Biochemist: The target is a tail terminator protein, or possibly one domain of it. Its sequence: MTPTQLATDLGAFLKQVHANYFSDDAQVKGNPLLVVPGFLKMKESSKEDQYPHLVIRINKIEDTLQGSTVQLFLIHGVYSEDVEKGWMEITNFLETTRQALLAHPVIAKRYRLVMDDKHGIDTDIPPDQAYPYWEGFMTVKYDIEQIREEMII

The starting minibinder has 92 residues: SEELTEEERERVSRLAAFVMVPIRSFIRFLIKKNNGSGDISSISPSEIEDIMDFYIEMGLGKGDLDDSDPAIQKALDDLVRSELEAFLDELR

A model of the two together, with the target as the first chain:
Amino acid sequence: MTPTQLATDLGAFLKQVHANYFSDDAQVKGNPLLVVPGFLKMKESSKEDQYPHLVIRINKIEDTLQGSTVQLFLIHGVYSEDVEKGWMEITNFLETTRQALLAHPVIAKRYRLVMDDKHGIDTDIPPDQAYPYWEGFMTVKYDIEQIREEMII
Amino acid sequence: SEELTEEERERVSRLAAFVMVPIRSFIRFLIKKNNGSGDISSISPSEIEDIMDFYIEMGLGKGDLDDSDPAIQKALDDLVRSELEAFLDELR
Repeated sequence: MTPTQLATDLGAFLKQVHANYFSDDAQVKGNPLLVVPGFLKMKESSKEDQYPHLVIRINKIEDTLQGSTVQLFLIHGVYSEDVEKGWMEITNFLETTRQALLAHPVIAKRYRLVMDDKHGIDTDIPPDQAYPYWEGFMTVKYDIEQIREEMII
Repeated sequence: SEELTEEERERVSRLAAFVMVPIRSFIRFLIKKNNGSGDISSISPSEIEDIMDFYIEMGLGKGDLDDSDPAIQKALDDLVRSELEAFLDELR
């Protein structure tokens, strides 16, 4: 399975995780969550609807004798005009993602979250925010199937 | 139609400053995660262009400017690109 398929499957999972909070019902909560696997590529649709978003960016692919891994950045963004609530909204958005990934370390029955002494889920909230836009970044790493020629003993 | 009013120029300037905040934050984040030591050379020019384009489009979507006006889009793009170049020079 490819890094692109991992990003797509992770996106589908995270869209479901956040479905209750970011409803598609415009009468209830405002804009639906835009989940974009890959890089921050502009969709042609609505230019006003870049928030809320969760961008799944493939950053690094590593192949070793121990296996192959994909490092991904999860870029969370929310729009909130409430100064006090904005910090809570981005923090809660990140927390919901964090809890879901820890609770479900295997995605699509084939990608395992890497958790060891040096790797896990790393969450960064920039100290400077562009009110009313709130951003948070998360780094994760997943094992993917490695296909390589075996050494014959 | 290529000339911006003074009011439009001021609004473009404020929007450029606004979108530069998340652009700088994301670039700093990428540098931290790619190298651990803050080396800007780990980010390709095409990645920087993609970051700029995303946040410009996000800013235009939330601004009170006519986002279909090519003069406004060009003015914002030029200003953000100039600010981004200055920021990248500081990191080198």

What is the site like?

Structural biologist: It spans strands and neighboring loops, mixing aromatic and charged side chains. All structures here are computed, and every binding outcome is a prediction drawn from them. Each variant is built on the template, the best design so far, and compared with it.

Biochemist: What does glutamine in place of the binder's Phe29, in helix 1, do?

Structural biologist: Predicted binding is weaker. Neither this variant nor the start settles reliably on the target, so contacts cannot say why.

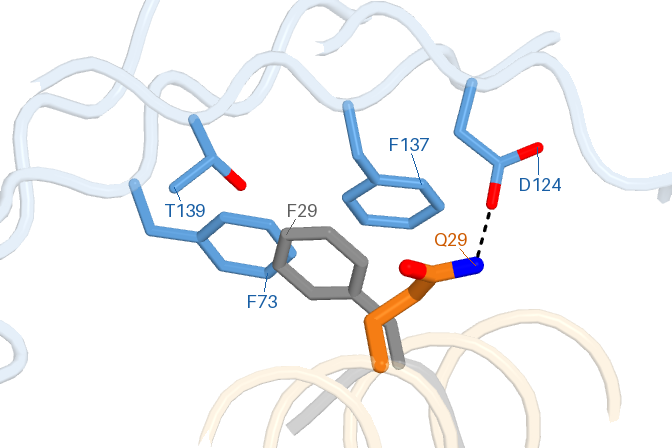
Glutamine in place of Phe29 near target Phe73, Asp124 and Phe137, with the old side chain gray, the new orange and target residues blue. Each close-up shows one of several predicted models, with close polar atoms joined by dashes; some don't hold up in repeat predictions, and the text doesn't count them.

Biochemist: And glutamate in place of Asn34, in helix 1, with serine in place of Glu57, in helix 2?

Structural biologist: Computed binding is essentially unchanged, and the binder's placement remains uncertain.

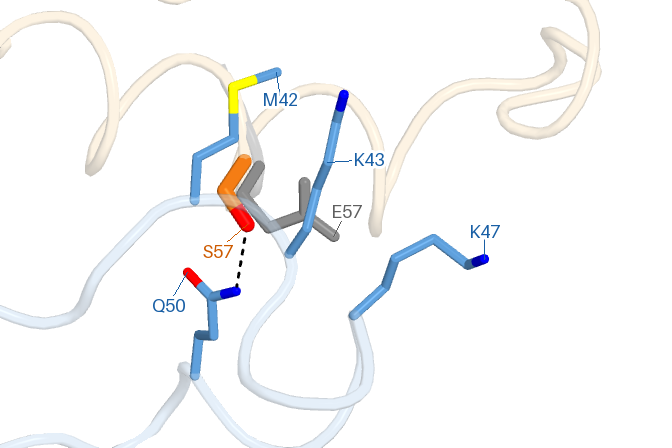
Serine in place of Glu57, with target Met42, Lys43, Lys47 and Gln50.

Biochemist: Arginine in place of Lys32, in helix 1?

Structural biologist: Predicted binding stays about level. Arginine forms a salt bridge with target Asp124, but the start remains the template.

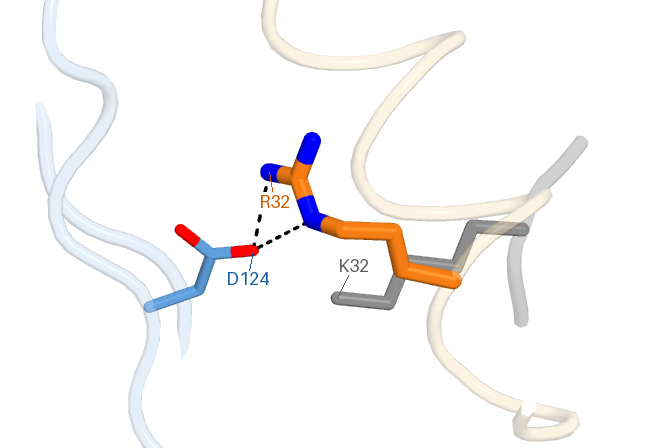
Arginine in place of Lys32, with target Asp124.

Biochemist: Aspartate in place of Ser25, in the same helix?

Structural biologist: It makes little difference to computed binding, and there is still no dependable arrangement to interpret.

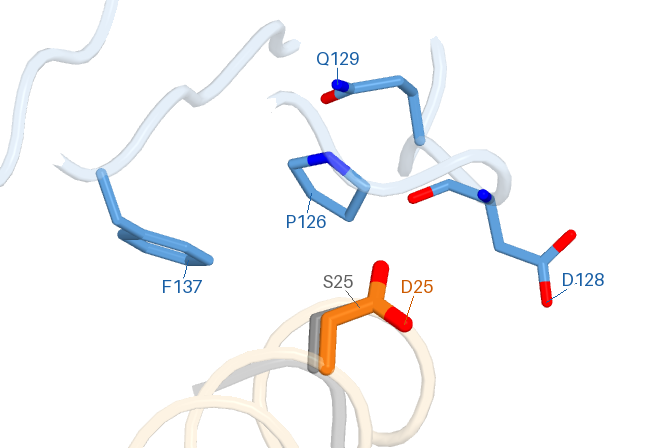
Aspartate in place of Ser25, with target Pro126, Asp128, Gln129 and Phe137.

Biochemist: What about asparagine in place of Gly61, in helix 2?

Structural biologist: Predicted binding is far stronger, and this becomes the template. The binder now sits in a defined position, yet Asn61 only grazes target Ser46, Lys47, Gln50 and Tyr133. Such light contact hardly explains the gain; replacing flexible glycine may steady the backbone.

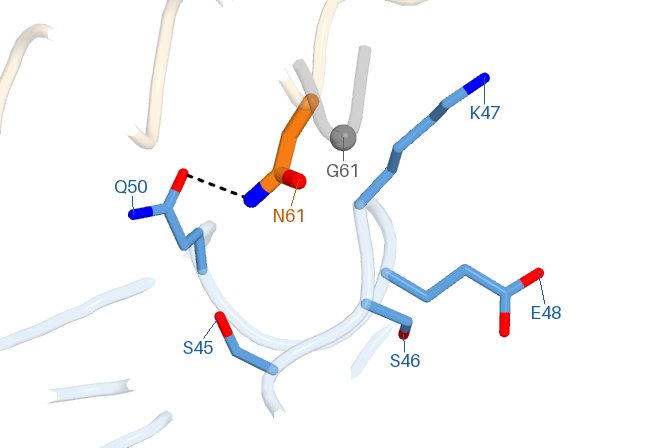
Asparagine in place of Gly61, with target Ser46, Lys47 and Gln50.

Biochemist: Tyrosine in place of Asp53 and glutamate in place of Tyr55, both in helix 2?

Structural biologist: Computed binding drops sharply, and the placement becomes uncertain. Asp53 had a salt bridge with target Lys41, while Tyr55 brushed target Tyr51 and Glu135. Losing the bridge or bringing two acids together could be responsible.

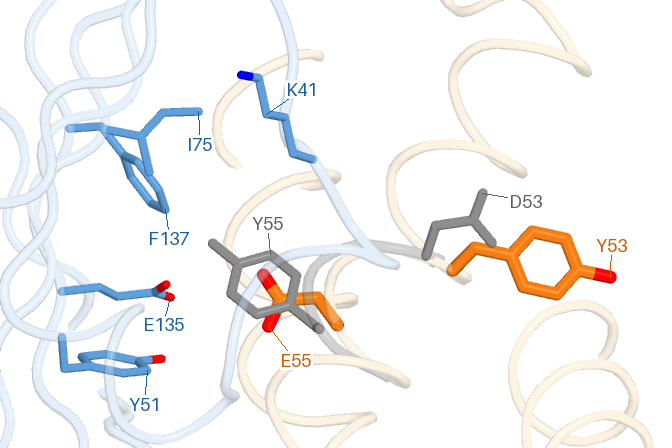
Tyrosine in place of Asp53 and glutamate in place of Tyr55, with target Lys41, Tyr51 and Glu135.

Biochemist: Leucine in place of Phe18, in helix 1, with glutamate in place of Phe54, in helix 2?

Structural biologist: The pair is predicted to impair binding severely, leaving no reliable arrangement. Phe18 lay against target Ala130 and Tyr133, and Phe54 against Leu40 and His53. Both rings probably supply useful packing, though their effects cannot be separated.

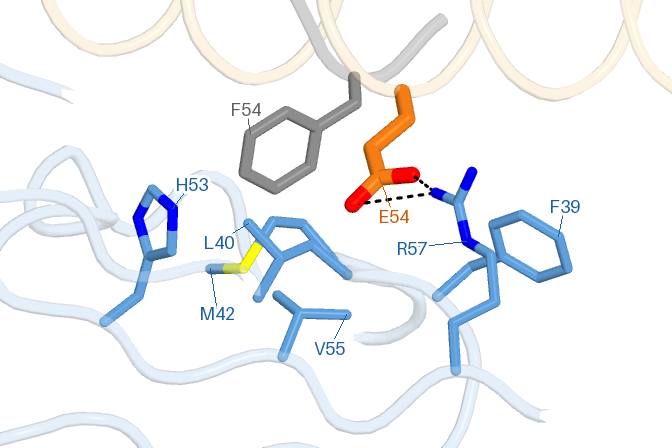
Glutamate in place of Phe54, with target Phe39, Leu40, His53 and Val55.

Biochemist: Arginine in place of Lys33, in helix 1?

Structural biologist: Computed binding goes down. Lysine rests on target Phe73 and pairs with both Asp122 and Asp124. Arginine keeps Phe73 and Asp122 but loses Asp124, and the binder's helix 2 loses contacts with target Lys41 and Gln50. The slimmer lysine tip seems to fit these acids better.

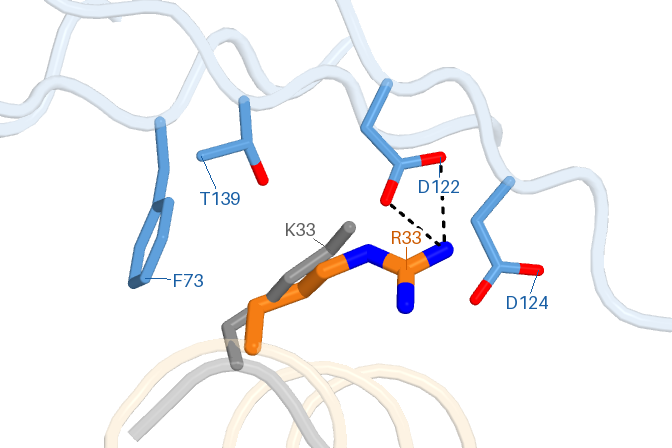
Arginine in place of Lys33, with target Phe73, Asp122 and Asp124.

Biochemist: Threonine in place of Val21, also in helix 1?

Structural biologist: Predicted binding is much weaker. Valine nestles against the target loop at Asp128, Gln129 and Ala130; with threonine, the placement is no longer clear. Their shapes are similar, so trading a methyl for a hydroxyl is the likely cost.

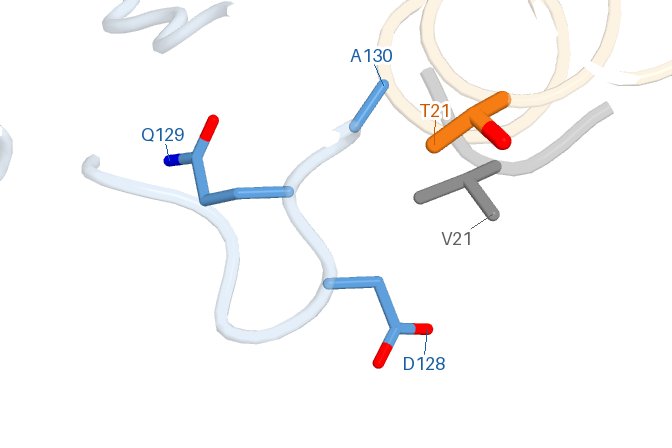
Threonine in place of Val21, with target Asp128, Gln129 and Ala130.

Biochemist: Tryptophan in place of Phe18?

Structural biologist: Computed binding falls steeply. Tryptophan keeps target Ala130 and hydrogen-bonds to the Tyr131 backbone, but leaves Tyr133. Binder Asp53 also loses its bridge to target Lys41, and Met58 its backbone hydrogen bond to target Gln50. The larger ring may shift the whole binder.

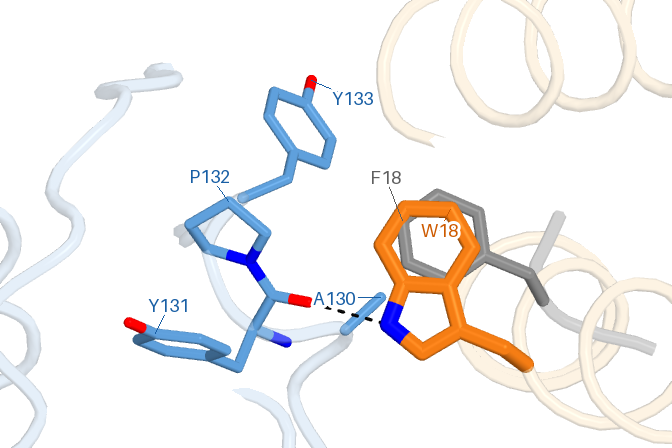
Tryptophan in place of Phe18, with target Ala130, Tyr131 and Tyr133.

Biochemist: Valine in place of Ser25?

Structural biologist: That is predicted to impair binding greatly. Serine sat against target Pro126, whereas the valine variant has no settled position. A branched, nonpolar group may fit poorly beside this loop.

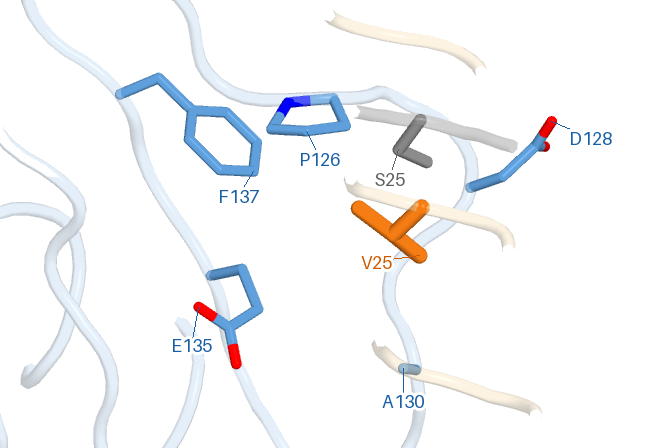
Valine in place of Ser25, with target Pro126, Asp128 and Phe137.

Biochemist: Valine in place of Ile51, in helix 2?

Structural biologist: Predicted binding is stronger, making this the template. Isoleucine had no consistent target contact, but valine meets Phe39. Binder Tyr55 also reaches that ring, while Pro22 and Phe26 reach target Glu135 and Arg57, although the bridge to Lys41 goes. The smaller side chain may allow closer seating.

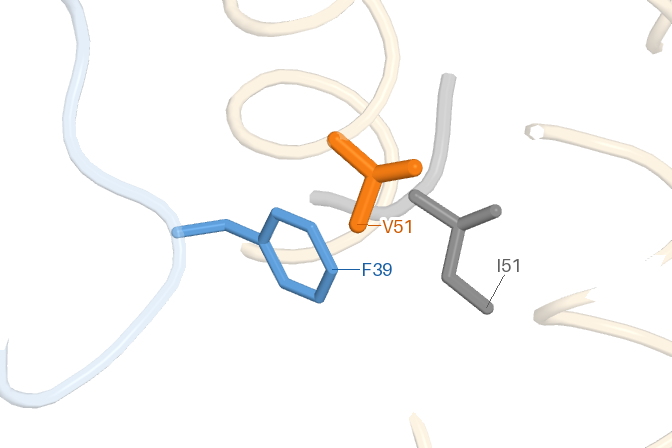
Valine in place of Ile51, with target Phe39.

Biochemist: Asparagine in place of Ser25, with leucine in place of Glu57?

Structural biologist: Computed binding goes up, and both substitutions enter the template. Asn25 retains serine's contacts with target Pro126 and Phe137 and its hydrogen bond to the Asp128 backbone, adding one to Glu135. Leu57 keeps target Gln50 and adds Met42, a good nonpolar partner. Either substitution, or both, could account for the gain.

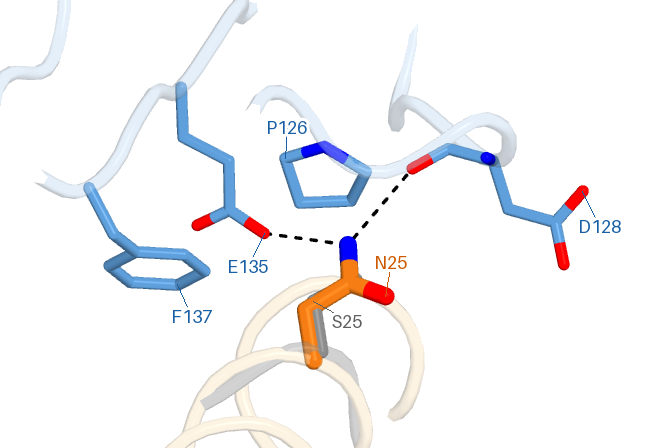
Asparagine in place of Ser25, with target Pro126, Asp128, Glu135 and Phe137.

Biochemist: Threonine in place of Val21 combined with glutamate in place of Phe54?

Structural biologist: Predicted binding is far weaker. Thr21 keeps valine's loop contacts. Glu54 gains a salt bridge with target Arg57 but gives up the ring's packing against Phe39, Gln50, His53 and Val55. That looks a poor trade, though threonine alone was already costly on an earlier template.

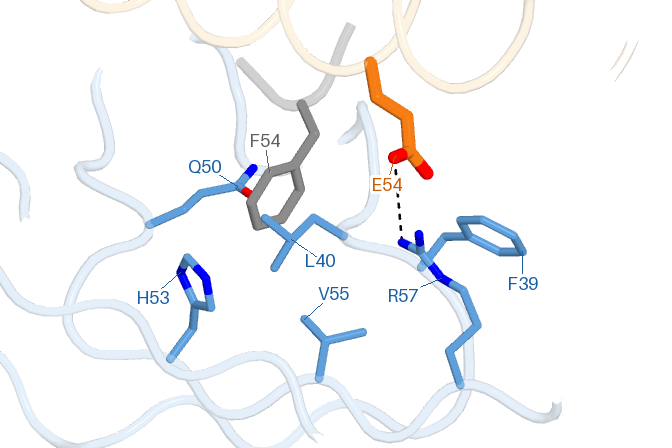
Glutamate in place of Phe54, with target Phe39, His53, Val55 and Arg57.

Biochemist: Glutamine in place of Lys33, with leucine in place of Asp67, in a binder loop?

Structural biologist: Computed binding goes down a long way. Gln33 keeps target Phe73 and hydrogen-bonds to Thr139, but the bridges to Asp122 and Asp124 vanish. Leu67 skims target Lys47, where aspartate had no lasting contact. The lost positive charge is a plausible cause, but leucine may contribute.

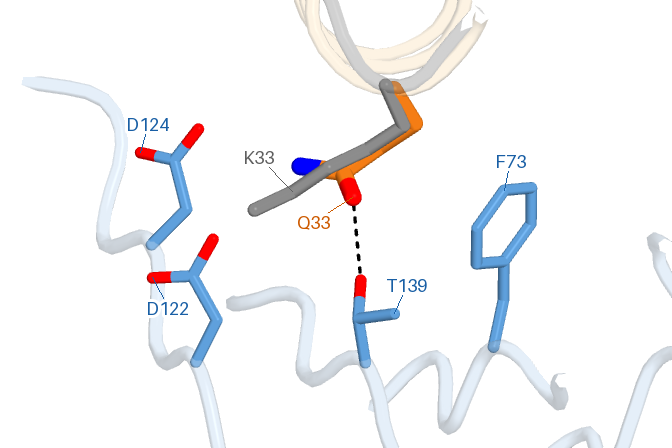
Glutamine in place of Lys33, with target Asp122, Asp124 and Thr139.

Biochemist: Serine in place of Pro22, in helix 1?

Structural biologist: It is predicted to impair binding heavily. Both residues only brush target Ala130 and Glu135, so local contacts don't explain it. Binder Asn34 loses its hydrogen bond to target Asn59, and Phe26 trades target Arg57 for Phe137. Proline may shape the helix so its neighbors line up.

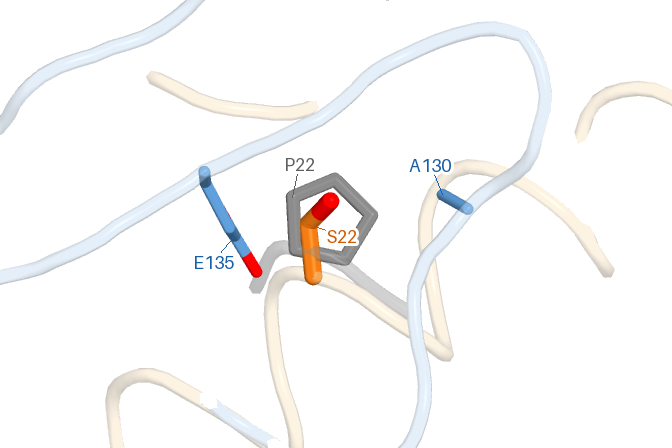
Serine in place of Pro22, with target Ala130 and Glu135.

Biochemist: Which design comes out best overall?

Structural biologist: The template carrying Asn25, Val51, Leu57 and Asn61, with far stronger predicted binding than the start and a confidently modeled interface: SEELTEEERERVSRLAAFVMVPIRNFIRFLIKKNNGSGDISSISPSEIEDVMDFYILMGLNKGDLDDSDPAIQKALDDLVRSELEAFLDELR

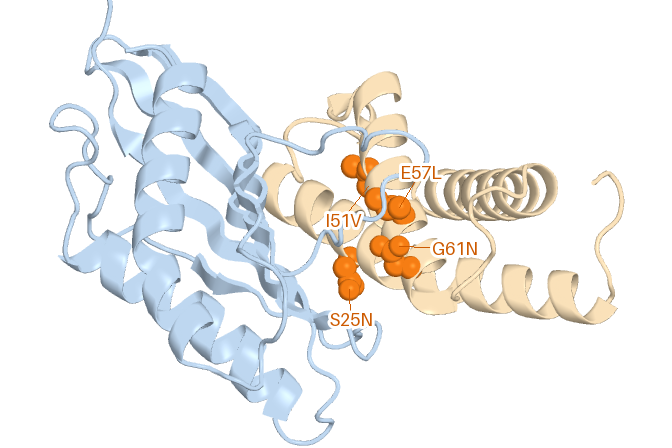
The final complex, with the target pale blue, the binder pale orange and side chains differing from the start as orange spheres.

Biochemist: So what does this target want from a binder?

Structural biologist: The predictions favor nonpolar packing from both helices, supported by well-placed polar groups. On helix 1, that means Phe18 against target Ala130 and Tyr133, Val21 against the adjoining loop, and lysine at 33 for target Asp122 and Asp124. Phe26 and Phe29 add aromatic contacts with target Phe39 and Phe73, respectively, and position 25 suits a small hydrogen-bonding side chain.

On helix 2, they favor compact Val51 and aromatic Phe54 around target Phe39, and probably leucine at 57 beside target Met42. Pro22 and Asn61 matter despite little direct contact.

They disfavor a bulkier ring at 18, polar replacements at 21 or 29, valine at 25, arginine at 33, and probably acids at 54 or 55. A new hydrogen bond or salt bridge does not guarantee stronger predicted binding when existing contacts are sacrificed for it.